A binder for this site has to cover greasy side chains while accommodating the charged and polar groups beside them, on a surface that is part helix and part loop. The target is a response regulatory domain-containing protein from Pedobacter, possibly one domain of a longer chain.

Target sequence: MKVTILYIGRDPEITVVMQRLLNTREEWTGLTVCTDAEAVAICEAQPLDLVLLGNGITEDEEHELRKALTNLRPGLKIIQHYGGGSGLLYGEIAGALQ

Starting binder: GPLSNRERFAQILRENSDKLADSKKARRLLFKLMFGDPEDGIELTPEELQAFLRAIKNGTITADSFGDPSDEDVRELAKEV

The predicted pose of the binder on its target:
Amino acid sequence: MKVTILYIGRDPEITVVMQRLLNTREEWTGLTVCTDAEAVAICEAQPLDLVLLGNGITEDEEHELRKALTNLRPGLKIIQHYGGGSGLLYGEIAGALQ
Amino acid sequence: GPLSNRERFAQILRENSDKLADSKKARRLLFKLMFGDPEDGIELTPEELQAFLRAIKNGTITADSFGDPSDEDVRELAKEV
Repeated sequence: MKVTILYIGRDPEITVVMQRLLNTREEWTGLTVCTDAEAVAICEAQPLDLVLLGNGITEDEEHELRKALTNLRPGLKIIQHYGGGSGLLYGEIAGALQ
Repeated sequence: GPLSNRERFAQILRENSDKLADSKKARRLLFKLMFGDPEDGIELTPEELQAFLRAIKNGTITADSFGDPSDEDVRELAKEV
């Protein structure tokens, strides 16, 4: 069963890196966008299992994103991708999906 | 007050990006501190490291984007410059 993960970023180059990393496992489908408008459009068009909020998103932008995406898909898991310690990307994804 | 290890790590990357651009150790440390220990040998490419270094210089990635580097992590990065 594939899990669909949306990464929302700001830096196009980092977003390309995240697209590679989020498609390293056969059980994942990684989608990436650099703008909130694109994020909303994807969320409207298809179900998502998890949203990762990337670097460069301000607190106000995060608040508005969480509000908009949760309104479209109540119960959608939205987490910050935040560095720190061993296994954070993969552990964060696995933990959020439980 | 004194710089935290996150701030020290970020400062070394920001100030020495051209010396670090080809460093295998810098790639591995950056991956560890942003994403955790890699599984199955997944690493940043040199081009991906350069993208992160540019993002650090332009402020998109800051000290708060890293996990908490140990003193050893900071020292090992500093040896590369």

All structures here were modeled, and every verdict on binding is a prediction drawn from the modeled interface. Each design made one or two swaps in an 81-residue minibinder and was compared with the reference, the best design up to that point.

## Design 1: positions 31 and 51

F31→S in helix 2 and A51→N in helix 3 greatly reduced predicted binding. F31 had rested against target L21, whereas serine made no steady contact. N51 touched target E13, as alanine had. Binder E39 also lost its salt bridge to target R25, and binder I42 left target T24. Losing the ring's hydrophobic cover is a plausible cause, but the swaps were not separated.

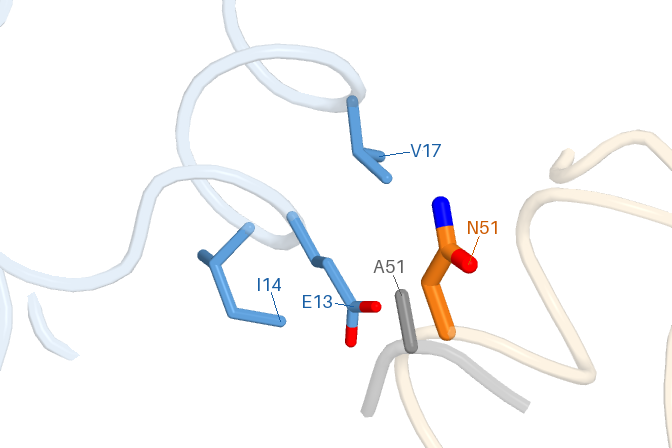
A51→N near target E13, I14 and V17, with the old side chain gray, the new one orange and target residues blue. Each close-up shows one of several predicted models, with close polar atoms joined by dashes; the text counts only contacts that most of the models share.

## Design 2: position 52

With F52→M in helix 3, predicted binding was essentially unchanged. Phenylalanine had touched target I14 and V17, and methionine kept only I14. A flexible hydrophobic chain apparently served about as well as the ring. The starting binder remained the reference.

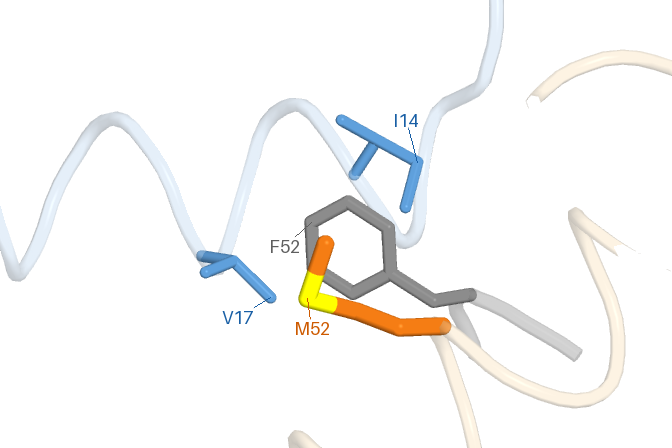
F52→M beside target I14 and V17.

## Design 3: positions 10 and 65

Predicted binding improved with A10→F in helix 1 and S65→D in a loop. Neither residue at position 10 touched the target steadily. D65 repeated serine's hydrogen bond to target N55 and its backbone bond to target G83, while binder E48 lost some packing against target R20. These contacts do not explain the gain. Both swaps were carried forward.

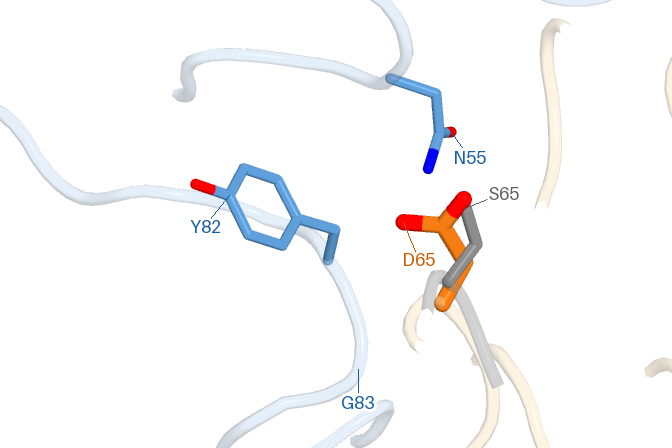
S65→D with target N55, Y82 and G83.

## Design 4: positions 33 and 51

L33→N in helix 2, paired with A51→V in helix 3, improved predicted binding. Position 33 merely grazed the target, at G87 before and L88 after. Alanine had reached only target E13, but valine's branched side chain also met I14 and V17. That added hydrophobic contact may explain the gain, though valine was never tried alone.

Elsewhere, binder E48 regained its packing with target R20 and binder T60 made a backbone hydrogen bond to target N55, while binder A55 and D65 lost their contacts in this model. This design became the reference.

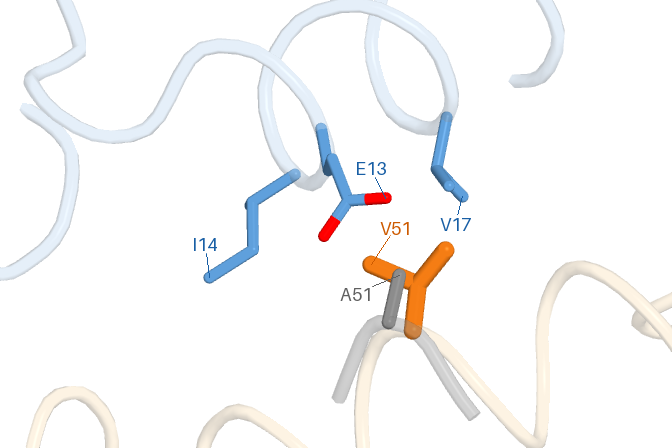
A51→V against target E13, I14 and V17.

## Design 5: position 35

The single swap F35→I, in helix 2, improved predicted binding. The ring had lain against target M18, L21, H81 and L89. Isoleucine touched L21, L89 and Y90, preserving the backbone hydrogen bonds to L89 and Y90.

Binder M34 gained a backbone bond to target L89, binder I42 met target Y90, and binder L44 met target L21, although binder F31 and F52 lost some packing. The more compact side chain may have let its neighbors settle closer. I35 joined the reference.

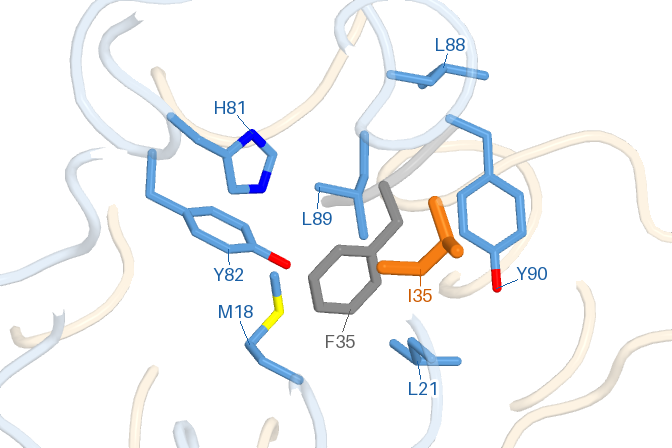
F35→I among target M18, L21, H81, L89 and Y90.

## Design 6: position 35

Predicted binding was sharply reduced by I35→T. Threonine kept the backbone bond to target L89 but lost the one to Y90, along with all of isoleucine's packing. Binder M34 and L44 lost their recent gains, and new contacts elsewhere did not compensate. Threonine is branched like isoleucine but smaller and polar, so branching alone seems insufficient here.

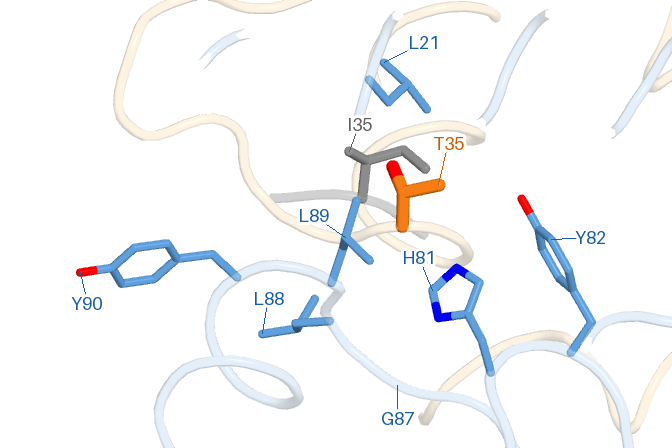
I35→T near target L21, L89 and Y90.

## Design 7: position 52

F52→I left predicted binding about where it was. The ring's contact with target V17 gave way to a faint touch on I14, and binder I61 slipped off target I14. As with methionine, the exact hydrophobic shape seemed to matter little. The reference kept F52.

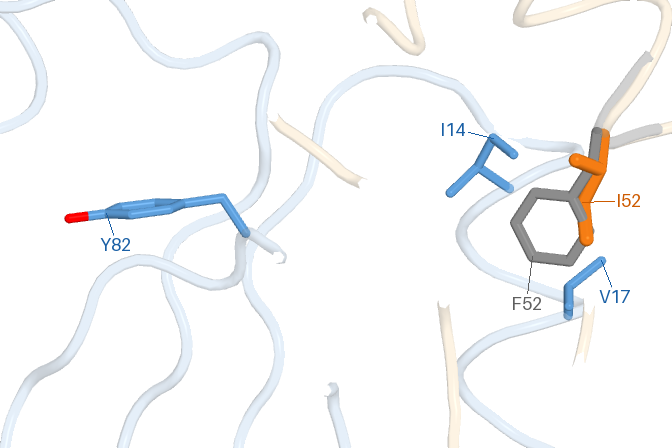
F52→I near target I14 and V17.

## Design 8: positions 6 and 65

R6→K in helix 1 and D65→E in the loop made no real difference to predicted binding. Position 6 had no steady target contact either way. In the reference model D65 again hydrogen-bonded to target N55, whereas the longer glutamate only brushed N55, H81 and Y82. That bond therefore looked dispensable, and neither swap was kept.

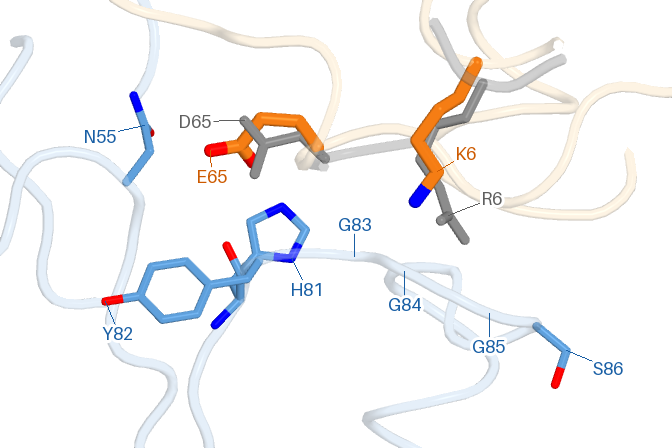
D65→E and R6→K, with target N55, H81 and Y82 drawn.

## Design 9: positions 35 and 48

Combining I35→L with E48→K in helix 3 greatly reduced predicted binding. The binder could not be placed reliably, so the new contacts are unknown. E48 had lain against target V17 and formed a salt bridge with target R20, which lysine would be expected to repel. Leucine, branching farther from the backbone, might also fit differently from isoleucine. Either swap could be responsible.

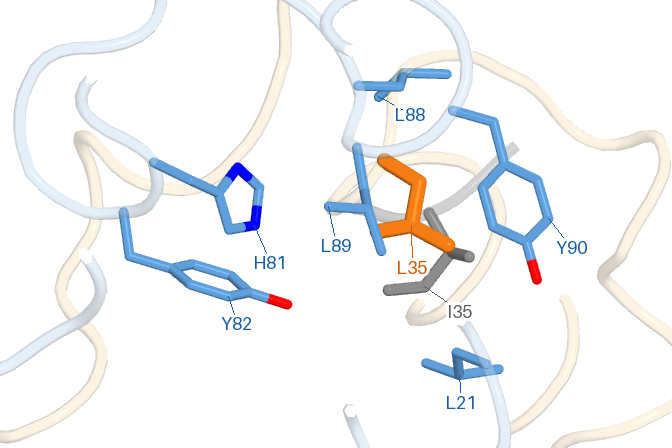
I35→L near target L21, L89 and Y90, with the variant laid onto the earlier design's pose.

## Design 10: positions 42 and 48

Predicted binding was reduced with I42→L in a loop and E48→D in helix 3. Leucine kept isoleucine's contacts with target T24 and Y90 and added W28. Aspartate retained the salt bridge to target R20 and contact with V17, but no longer lay along R20. Binder L44 also left target L21. Glutamate's length may matter alongside its charge, though the pairing leaves that uncertain.

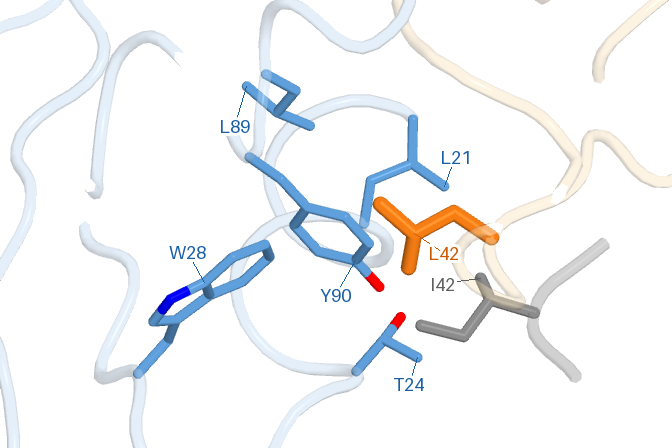
I42→L with target T24, W28 and Y90.

## Design 11: position 65

After D65→N, predicted binding held steady. Asparagine kept the hydrogen bond to target N55 and added both packing and a hydrogen bond with target Y82, the latter to its backbone. A negative charge seemed unnecessary here, and the extra contacts brought no clear benefit. D65 stayed in the reference.

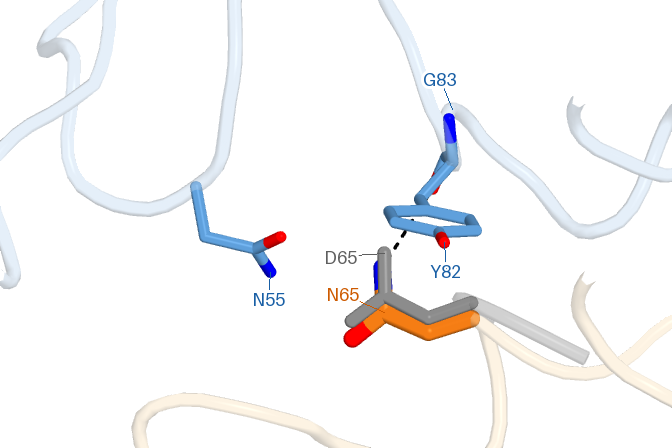
D65→N beside target N55 and Y82.

## Design 12: positions 31 and 48

F31→V together with E48→Y left predicted binding much reduced. F31 had only skimmed target L21 and Y90, and valine made no steady contact. Tyrosine still lay against target V17 and R20 but could not form the salt bridge. Binder I42, E43 and L44 lost contacts too. The missing charge is a likely contributor, although the smaller residue at 31 may share the blame.

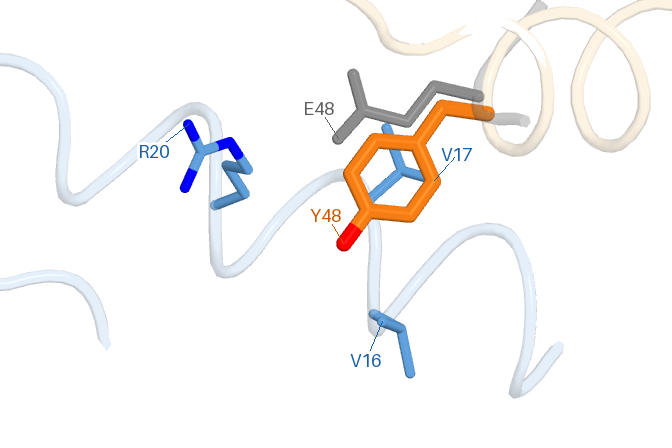
E48→Y beside target V17 and R20.

## Design 13: positions 34 and 43

M34→F in helix 2 and E43→R in the following loop reduced predicted binding. Methionine had touched target Y82 and made a backbone bond to L89. Phenylalanine traded both for a backbone bond to target H81, and binder L44 left target L21. R43 preserved the backbone bond to target R20, but put a positive charge near it. Both changes could have been costly.

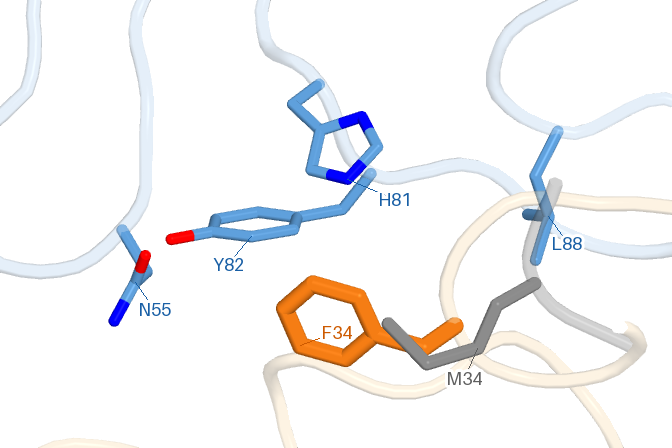
M34→F near target H81 and Y82.

## Design 14: position 36

On its own, G36→L in the loop after helix 2 sharply reduced predicted binding. Glycine had made only glancing contact with target L88 and Y90. Leucine pressed against target L89, the binder shifted, and binder M34 and I35 lost their backbone bonds despite new packing by binder F31 and I42. This spot may lack room for a bulky side chain, or need a backbone bend that glycine adopts easily.

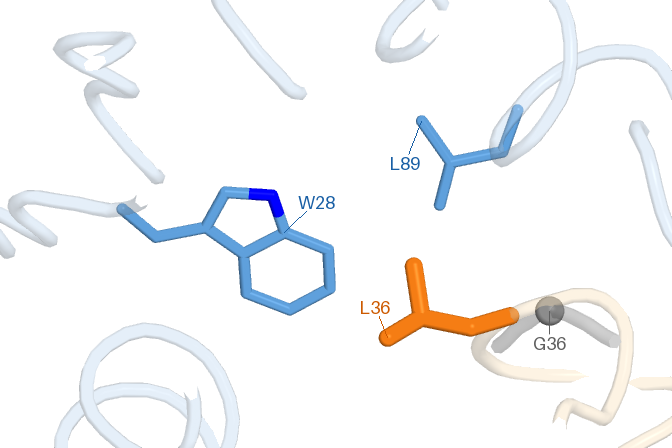
G36→L with target W28 and L89, the old binder laid onto the new pose.

## Design 15: positions 54 and 65

Predicted binding was effectively unchanged by R54→H in helix 3 plus D65→E. Arginine's salt bridge to target E13 dwindled to a slight touch from histidine. This time E65 kept the hydrogen bond to target N55 and leaned against N55 and Y82. Unless the swaps offset each other, the salt bridge contributed little. The reference stood.

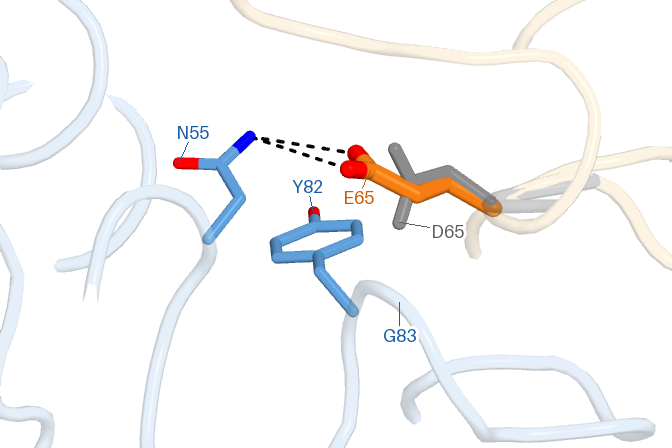
D65→E near target N55 and Y82.

## Design 16: positions 44 and 65

Two loop swaps, L44→W and D65→L, greatly reduced predicted binding. Tryptophan kept leucine's contact with target L21 and also reached V17. L65 touched target N55 but could not hydrogen-bond through its side chain. Binder F52 gained target I14, while binder I42 and A55 lost target Y90 and I14, respectively. Crowding at 44 or a greasy group against polar N55 might account for the drop.

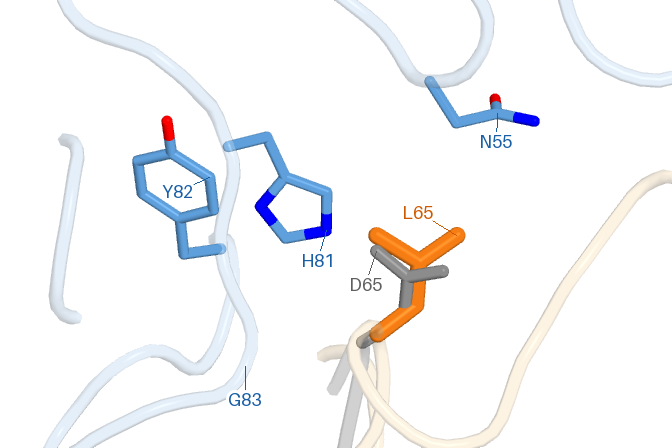
D65→L with target N55, H81 and Y82.

## Design 17: positions 43 and 61

Shortening two loop residues, E43→D and I61→V, reduced predicted binding. D43 maintained the backbone bond to target R20. I61 had sat against target I14, whereas valine hardly reached I14 or N55. Binder T60 picked up target D11, and binder I42 lost target Y90. Thinner hydrophobic cover on I14 is a reasonable, unproven explanation.

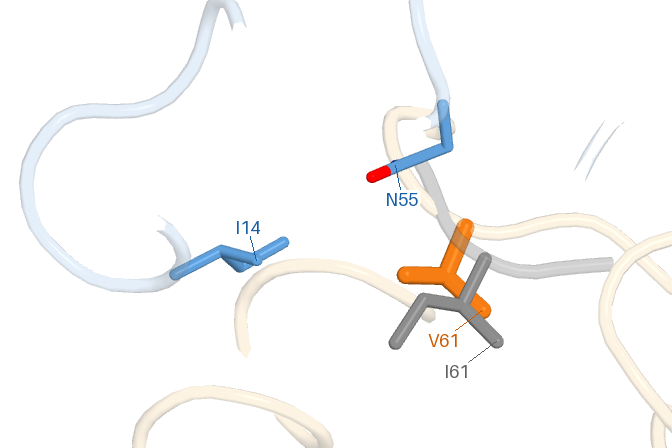
I61→V near target I14 and N55.

## Design 18: position 36

With G36→R, predicted binding was heavily reduced. Arginine made firmer contact with target Y90 than glycine had, but brought its positive charge close to target R25. Binder M34 lost its backbone bond to target L89, and binder I35 lost both its bond and its packing with Y90. Repulsion may have contributed, but uncharged leucine also disrupted these backbone bonds, suggesting that giving up glycine was the shared problem.

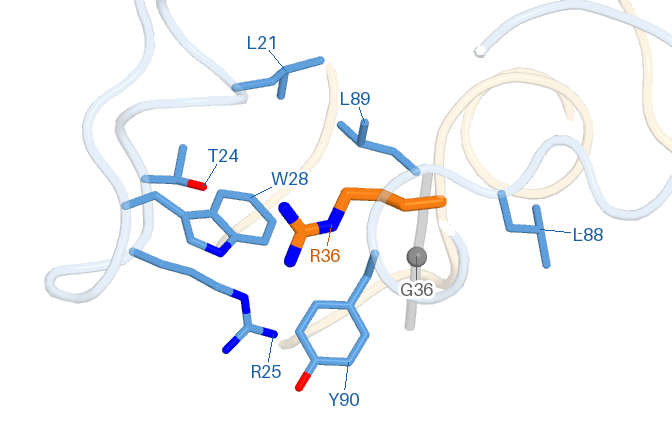
G36→R near target R25, L89 and Y90.

## Design 19: positions 35 and 54

I35→K and R54→K brought a large reduction in predicted binding. K54 preserved the salt bridge to target E13. K35 lay against target M18, L21 and G83, giving up packing with L89 and Y90 and the backbone bond to Y90. Binder M34, I42 and L44 lost contacts as well. A charge in these hydrophobic surroundings is the likelier cause, though it was not isolated.

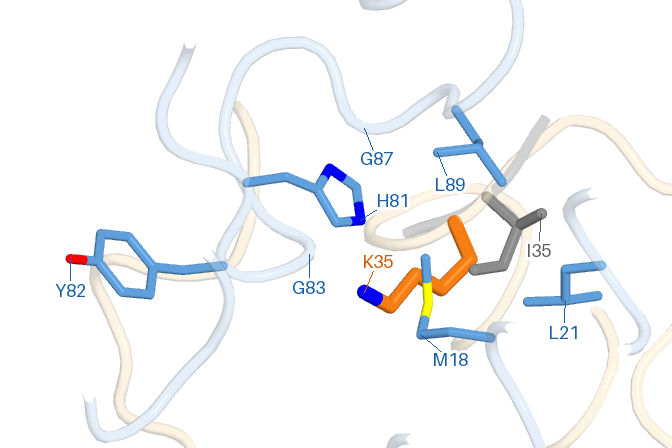
I35→K among target M18, L21, G83 and L89.

## What this target wants

The best binder was design 5, carrying A10→F, L33→N, F35→I, A51→V and S65→D. It had a confidently modeled interface and far better predicted binding than the start.

Final sequence: GPLSNRERFFQILRENSDKLADSKKARRLLFKNMIGDPEDGIELTPEELQVFLRAIKNGTITADDFGDPSDEDVRELAKEV

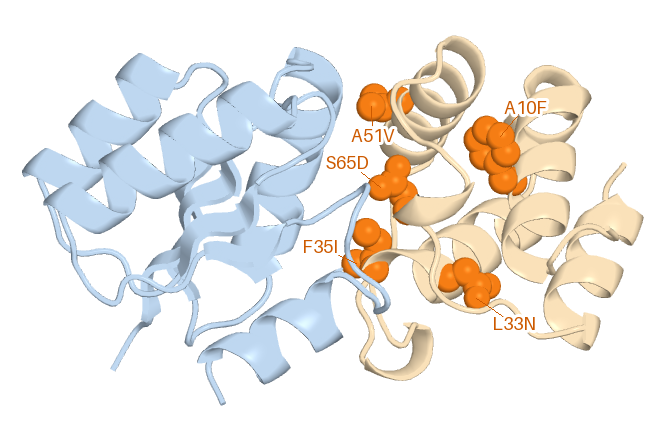
The final complex, with the target pale blue, the binder pale orange and side chains that differ from the start as orange spheres.

The predictions favor isoleucine at binder position 35, nestled against target L21, L89 and Y90, with backbone hydrogen bonds from positions 34 and 35 and glycine at 36. These preferences have the clearest support, from single swaps.

Paired swaps suggest further preferences: binder V51 and I61 covering target I14, and binder E48 supplying both length and negative charge beside target R20. They also favor keeping binder F31, M34, I42 and L44 around the hydrophobic patch. Binder position 52 tolerated several hydrophobic shapes, 65 accepted several polar side chains, and 54 did not appear to need its salt bridge.

The models argue against polar or charged residues at binder position 35, bulk at 36 and, less certainly, losing the acid at 48. Extra side-chain contacts were a poor trade when they came at the expense of the backbone bonds to target L89 and Y90.